# Side-chain substitutions in a minibinder against the kinase RsbT

The site on RsbT, a serine/threonine-protein kinase from Candidatus Cloacimonadota, posed a problem of mixed chemistry. Its strands and loops placed nonpolar side chains among numerous acidic ones, and a binder had to cover the former without stranding the charges of the latter. All structures and effects on binding reported here were model predictions, plausible estimates that no experiment had checked.

Target sequence: MLDYAVAESEMAEYWYIRPGYEKAVQKHFENQQEPEVSLESLIREKDFNEAGKGSAEVKNVLKRLGVNPEILRRIAVAAYEAEINVAAHSLGGAMLSHIYPDRIHMIFMDNGPGIADIEQAMMPGFSTADEMVRELGFGAGLGLPNIKKNTDALHIVSESGDSTMLEFLVFFNKNGQ

Starting binder, 63 residues: MRLRALFRLLIKLLEFPGDDEIAEEAEEEILELIKNSSDKRRSFFRRALRRVLRVYRNKRRRR

Structure prediction before any mutation:
């Protein structure tokens, strides 16, 4: 007799860690350090008037904190791509930003429909052919390679037919500060 | 469907930060999801909950 038939193994997981950042990333997730600043934005499905404002708020905060312009640009690109994924390619969701003295951790959660094949979506040039998004002037596909390129760690958890969480880390200094 | 259940409850906390009844009910449901999950899912769900509660506490203080 089977009392539980629902498969818990349907949760797909993808990790990328930039070479040389392994210990810093491990320390981040092992430590319970409180962030200096926490921000959040709700992301409504297909609300193109508001899409991007959450990322702009984060960019403005980091700029006032004096984050190096090149690092700030990387964060802005990655955050915008992830925010647009939630607005344009999902049923909406939320973004959280935790700012520490030496890094930012951003988390994006959506209400569906998940990513069928994360490895395939990570391939350069791959697109799921979102015609409406292209007609509105947004980029093709999910932008995952661009997010990966601009972050020091990227973690995606998804269940196809369900939802996706995408989180990333960007450190403000390469070796300590 | 389990990720969606968790995320909807977490987003609800962010959407209604001043409603203690919604927060208590949502937190209780999230803890039940954690209890009934595998060790891998449980660890992930606890981290997600902690991250949202940090934001939720900050919004209550600013009120």

Each variant was made from the working design, the best up to that point, and compared with it. Substituted residues belonged to the binder, and their contact partners to the target. The starting design could not be placed on the target with confidence.

## N58->D

N58->D put an acid in helix 3, at a position with no established contacts. Computed binding was essentially unchanged. D58 only grazed target S38, apparently too little to matter, and was not kept.

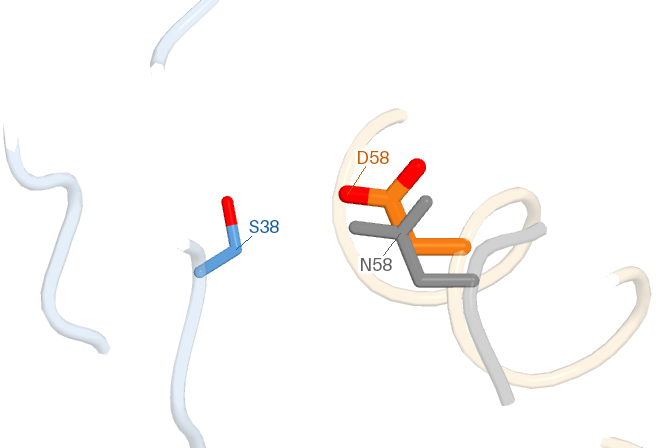
Binder N58->D beside target S38, with the old side chain in gray, the new one in orange and target residues in blue. Dashes in these pictures mark polar contacts in a single prediction; the text counts only contacts that most of the models share.

## L3->Q and F44->D

L3->Q in helix 1 and F44->D in helix 3 replaced two nonpolar residues, neither with known partners, by polar ones. The variant underperformed in silico. Its placement remained uncertain, although the loss of hydrophobic surface was a possible cause.

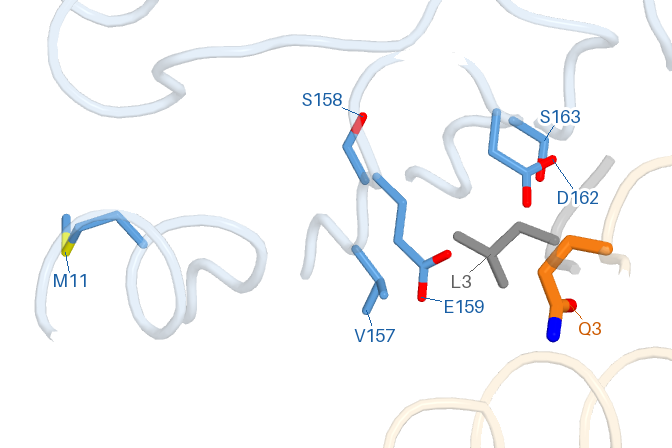
Binder L3->Q with target M11, V157, E159 and S163.

## I11->L and K40->M

I11->L shifted a side-chain branch in helix 1, and K40->M removed a charge from helix 3; neither original residue had defined contacts. The pair was computed to be unfavorable. No reliable binding geometry emerged to explain why.

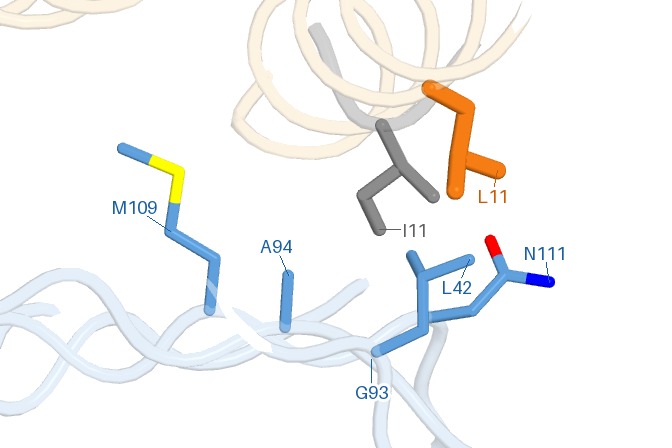
Binder I11->L with target L42, G93, A94 and M109.

## R4->L and K40->Y

R4->L and K40->Y removed two positive charges whose partners were also undefined. This variant scored below the starting design. It too lacked a dependable position, though a weaker attraction to the acidic surface was conceivable.

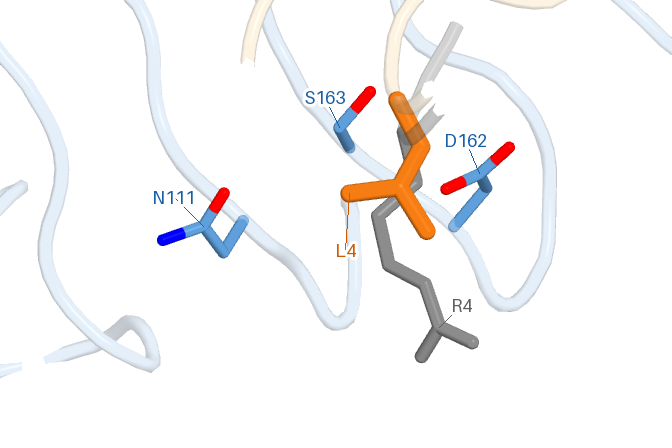
Binder R4->L with target N111, D162 and S163.

## R41->K and N58->Y

R41->K and N58->Y altered two helix 3 residues with no assigned contacts. The variant came out ahead in the prediction and became the working design.

The binder now had a defined position. K41 formed salt bridges with target E8 and E159 and lay against M11, while Y58 packed on V37 and S38. A cation among acids and a ring on a partly nonpolar strand were both sensible matches, but their contributions could not be separated.

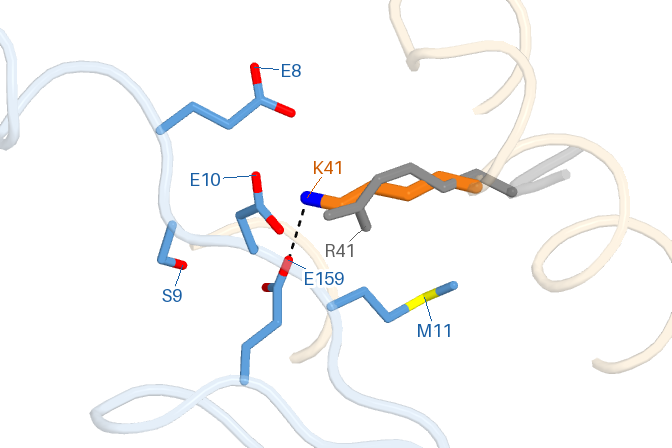
Binder R41->K with target E8, M11 and E159.

## R4->M and K41->I

R4->M and K41->I made two basic positions nonpolar. R4 had hydrogen-bonded to the backbone of target N111, G161 and D162, and K41 had paired with E8 and E159. Computed binding went down sharply. The complex was no longer confidently predicted, probably because neither new side chain could donate those hydrogen bonds or balance the acids.

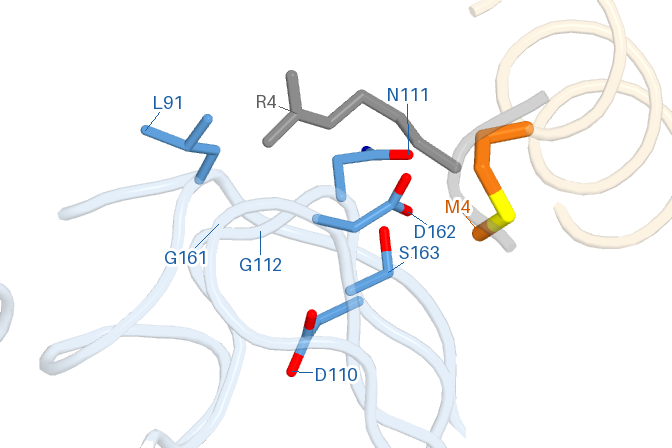
Binder R4->M, laid onto the earlier design's pose, with target N111, G161 and D162.

## R2->L

R2->L changed a loop residue that only brushed target E159 and D162. The substitution was computed to be unfavorable, and the binder's placement became uncertain. Because R2 changed alone, the result suggested that a positive charge near these acids helped even without close contact.

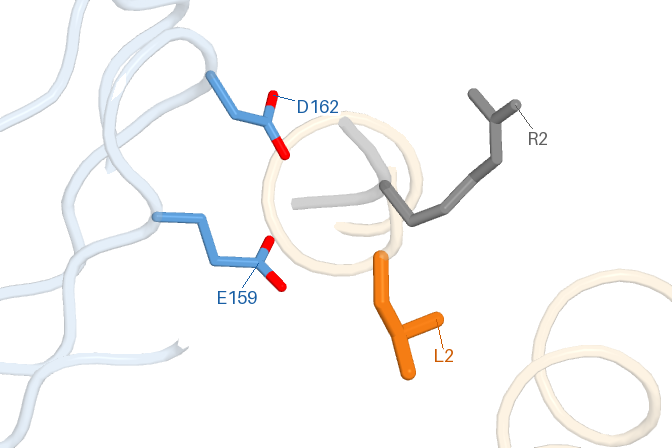
Binder R2->L with target E159 and D162.

## L3->Y and R57->L

L3->Y enlarged a residue packed on target V157, S158, E159 and S163, while R57->L removed the partner of E34 in a salt bridge. The variant came out far behind in the prediction. It had no trustworthy orientation on the target; crowding by the ring, the lost charge pair or both could have been responsible.

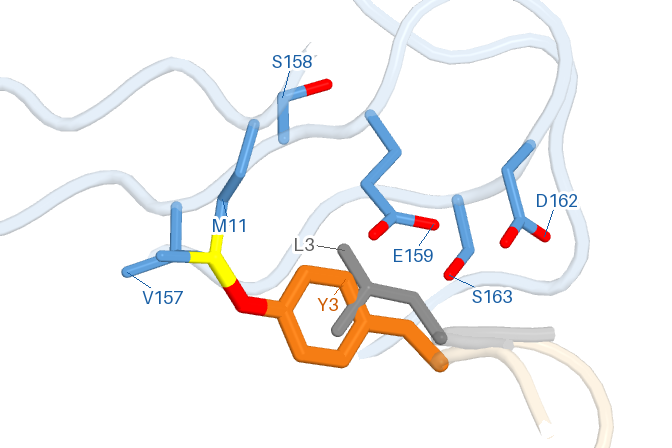
Binder L3->Y with target V157, S158, E159 and S163.

## V55->D

V55->D introduced a carboxylate where helix 3 rested on target E40 and L96. It underperformed in silico, and the model no longer settled on a complex. Aspartate would probably have been repelled by E40 and poorly solvated against L96.

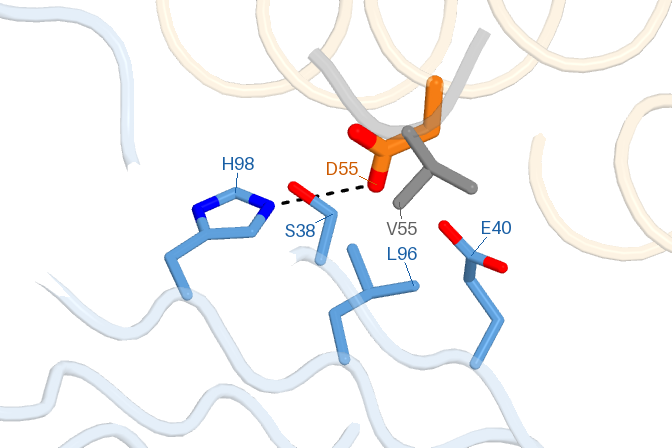
Binder V55->D with target S38, E40, L96 and H98.

## M1->K and R8->E

M1->K and R8->E changed two peripheral residues, the first barely reaching target E8 and E159 and the second N111. Computed binding went down. K1 just reached D162, binder E8 remained marginal at N111, and binder L10 lost its packing on M109. The charge reversal may have been unwelcome near an acidic surface, but these sparse contacts did not establish a cause.

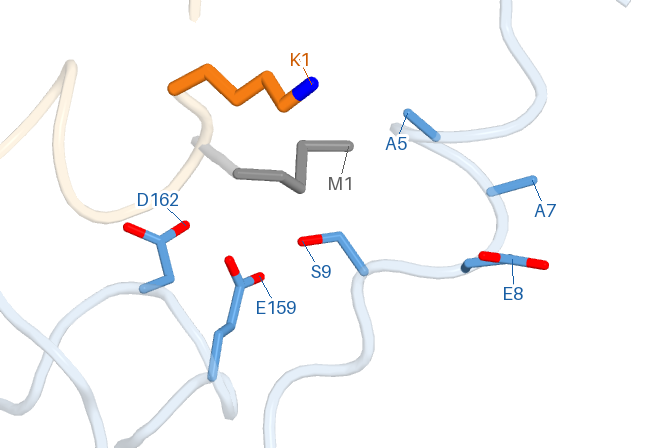
Binder M1->K with target E8, E159 and D162.

## R51->N

R51->N shortened a helix 3 residue that packed on target H105 and I107, formed a salt bridge with E167 and hydrogen-bonded through its backbone to H98. The variant scored far above the working design and replaced it.

N51 kept the backbone bond and packed on H98 and I107. Binder R47 took over the salt bridge with E167, also packing on F29 and hydrogen-bonding to H155, while binder R4 lost a backbone bond to S163. The smaller residue probably let the helix seat better and left E167 to an arginine better placed to reach it.

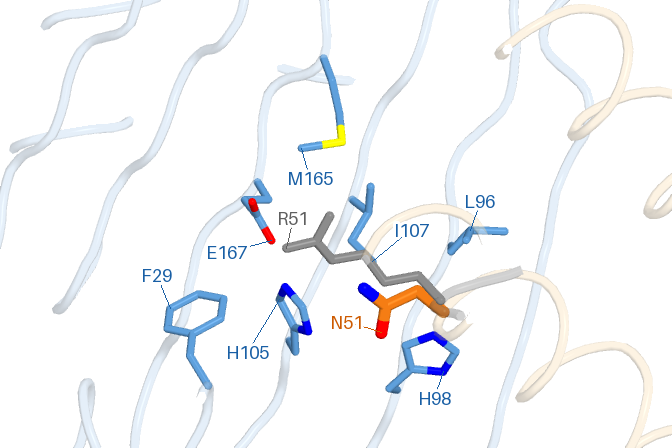
Binder R51->N with target H98, H105, I107 and E167.

## A48->L

A48->L extended a helix 3 residue that had no consistent contact with the target. It outperformed the working design in silico and was carried forward.

L48 packed on target M165, plausibly filling a nonpolar gap that alanine could not span. Binder N51 gained another hydrogen bond to H98, and binder R54 gained a salt bridge with E34 and a hydrogen bond to Y100, although R47 lost its bond to H155.

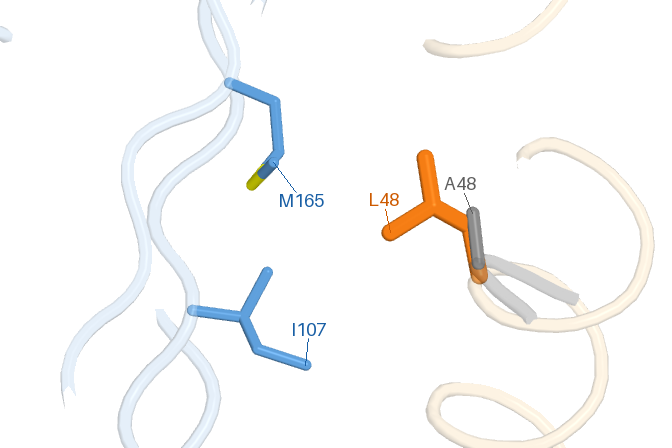
Binder A48->L with target I107 and M165.

## R2->H and K40->Y

R2->H and K40->Y were combined when R2 formed a salt bridge with target D162 and K40 lay on M11. The pair came out behind in the prediction.

H2 barely reached E159 and D162, whereas Y40 kept the M11 contact and added a hydrogen bond to E13. Binder L48 lost its packing on M165, and binder R50 its bond to Q32. The new bond apparently did not offset these losses and the removal of two positive charges.

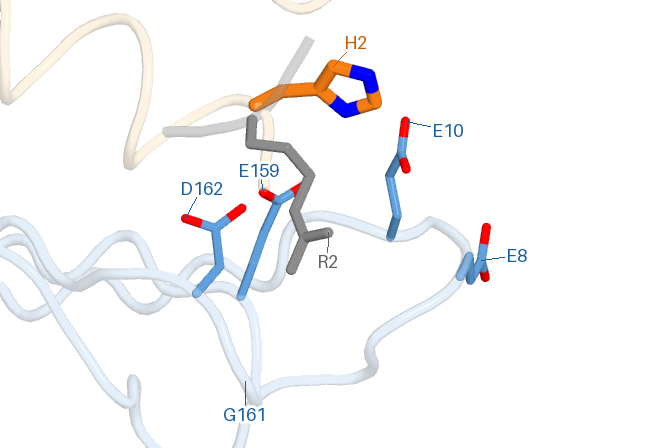
Binder R2->H with target E159 and D162.

## L3->M and I11->F

L3->M and I11->F modified helix 1, where L3 packed on target M11, V157, S158, E159 and S163, and I11 on G93 and A94. Computed binding went up, and this became the working design.

M3 exchanged S158 for T164 and kept a backbone bond to E159, losing one to D162. F11 retained G93 and A94 and reached M109. Binder F7 gained contact with D110 but left M165, and binder L10 left M109. A flexible chain and a broad ring may have fitted the surface more closely, though neither was tested alone.

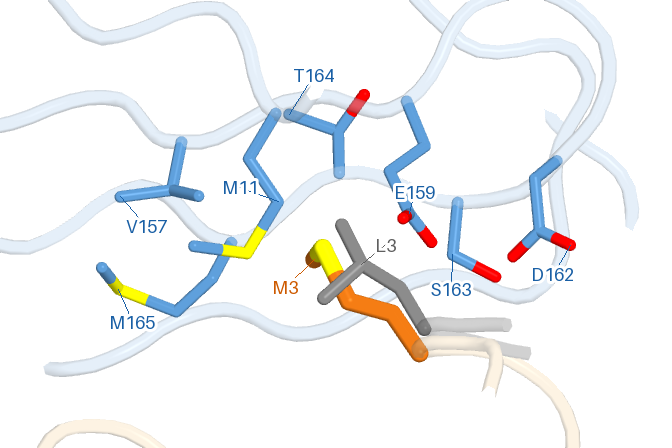
Binder L3->M with target M11, V157, E159, S163 and T164.

## F7->I and R57->Q

F7->I removed a ring lying across target M109, D110, S163 and T164, and R57->Q neutralized the partner of E34. The variant scored below the working design.

I7 touched only M109, and Q57 made no lasting contact. Binder R4 replaced R2 in the salt bridge with D162. Reduced coverage and the lost pairing with E34 were both likely costs.

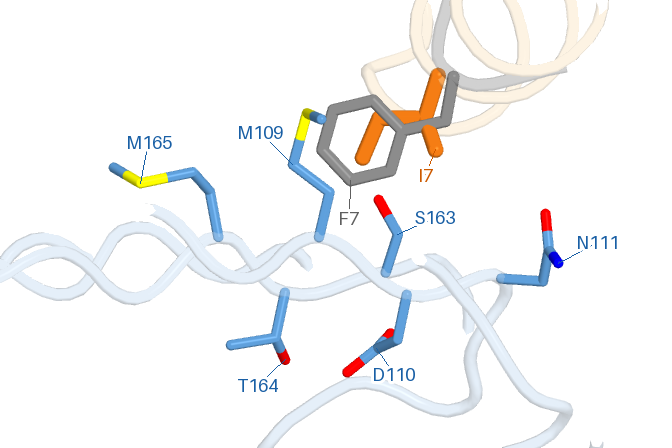
Binder F7->I with target M109, D110, S163 and T164.

## L31->E

L31->E placed a charge in helix 2, at a residue with no regular target contact. The prediction was about level with the working design. E31 likewise stayed clear of the target, which probably explained the tolerance, and it was not retained.

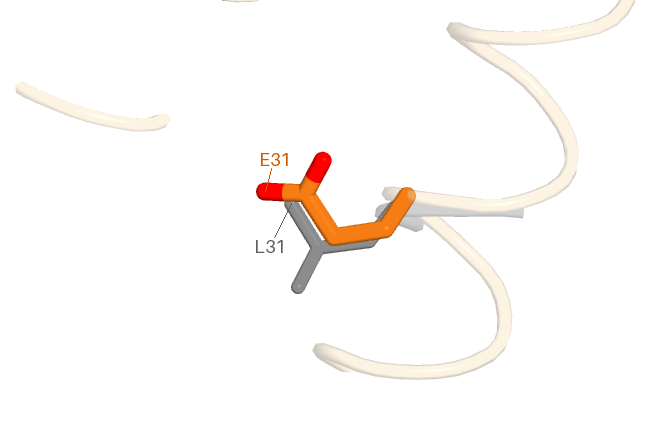
Binder L31->E, with no target residue close enough to be drawn.

## F7->Y and F11->L

F7->Y added a hydroxyl to the ring on target M109, D110, S163 and T164, while F11->L removed the ring on G93, A94 and M109. The combination was computed to be unfavorable.

Y7 preserved the packing and hydrogen-bonded to the backbone of T164 and M165, but L11 touched only A94. Lost coverage at position 11 may have outweighed the new bonds, or burying the hydroxyl may have carried its own cost.

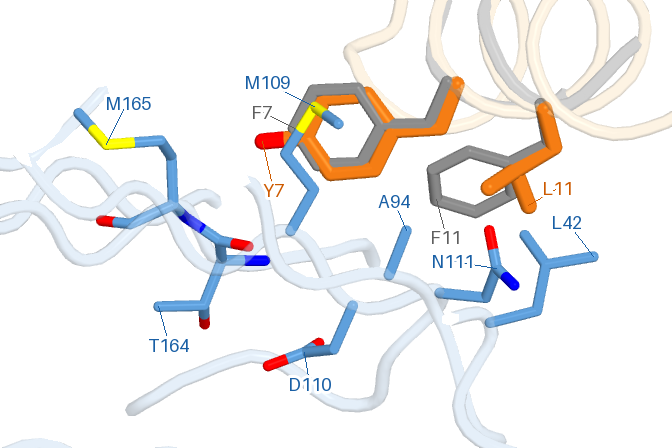
Binder F7->Y and F11->L with target A94, M109, D110, T164 and M165.

## R2->K and F44->L

R2->K and F44->L affected a salt bridge with target D162 and packing on M11, V157 and M165, respectively. Computed binding hardly moved, and the working design was retained.

K2 still touched D162 without the salt bridge, and L44 touched only V157. Binder M3 and R4 gained backbone bonds to D162 and S163, respectively. These gains, along with the preserved charge and hydrophobicity, may have compensated.

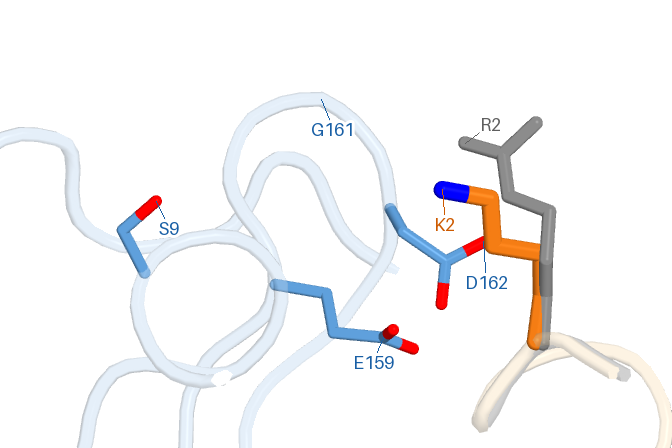
Binder R2->K with target E159 and D162.

## The final design

The best design carried L3->M, I11->F, R41->K, A48->L, R51->N and N58->Y. It scored far above the start, with a confidently predicted interface.

Final sequence: MRMRALFRLLFKLLEFPGDDEIAEEAEEEILELIKNSSDKKRSFFRRLLRNVLRVYRYKRRRR

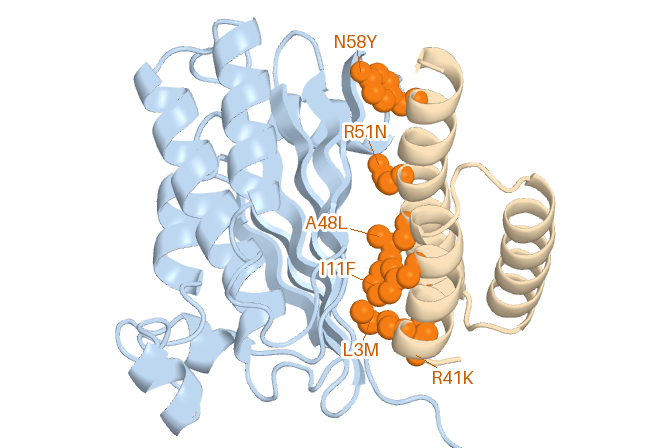
The final complex, with the target in pale blue, the binder in pale orange and side chains that differ from the start as orange spheres.

## What the predictions favored at this site

Helices 1 and 3 carried the interface. In helix 1, the predictions favored flexible, nonpolar M3 against target M11 and V157, and aromatic F7 and F11 around M109, although the evidence came from paired substitutions. In helix 3, they favored nonpolar residues at 44 and 55, with Y58 over target V37 and S38. Leucine outperformed alanine in silico at 48, though its M165 contact was not a steady feature of the final complex. The clearest single gain came from compact, polar N51 beside target H98.

Basic binder residues met the surrounding acids: R2 at D162, K41 at E159, R47 at E167, R54 and R57 at E34, and K59 at E40. Binder R4 supplied hydrogen bonds to the target backbone at N111, G161 and D162.

The predictions argued against an acid at 55, a long arginine at 51 and loss of the positive charge at 2. Less directly, they disfavored neutralizing 4, 40, 41 or 57, placing tyrosine at 3, and replacing the rings at 7 or 11 with smaller aliphatic side chains.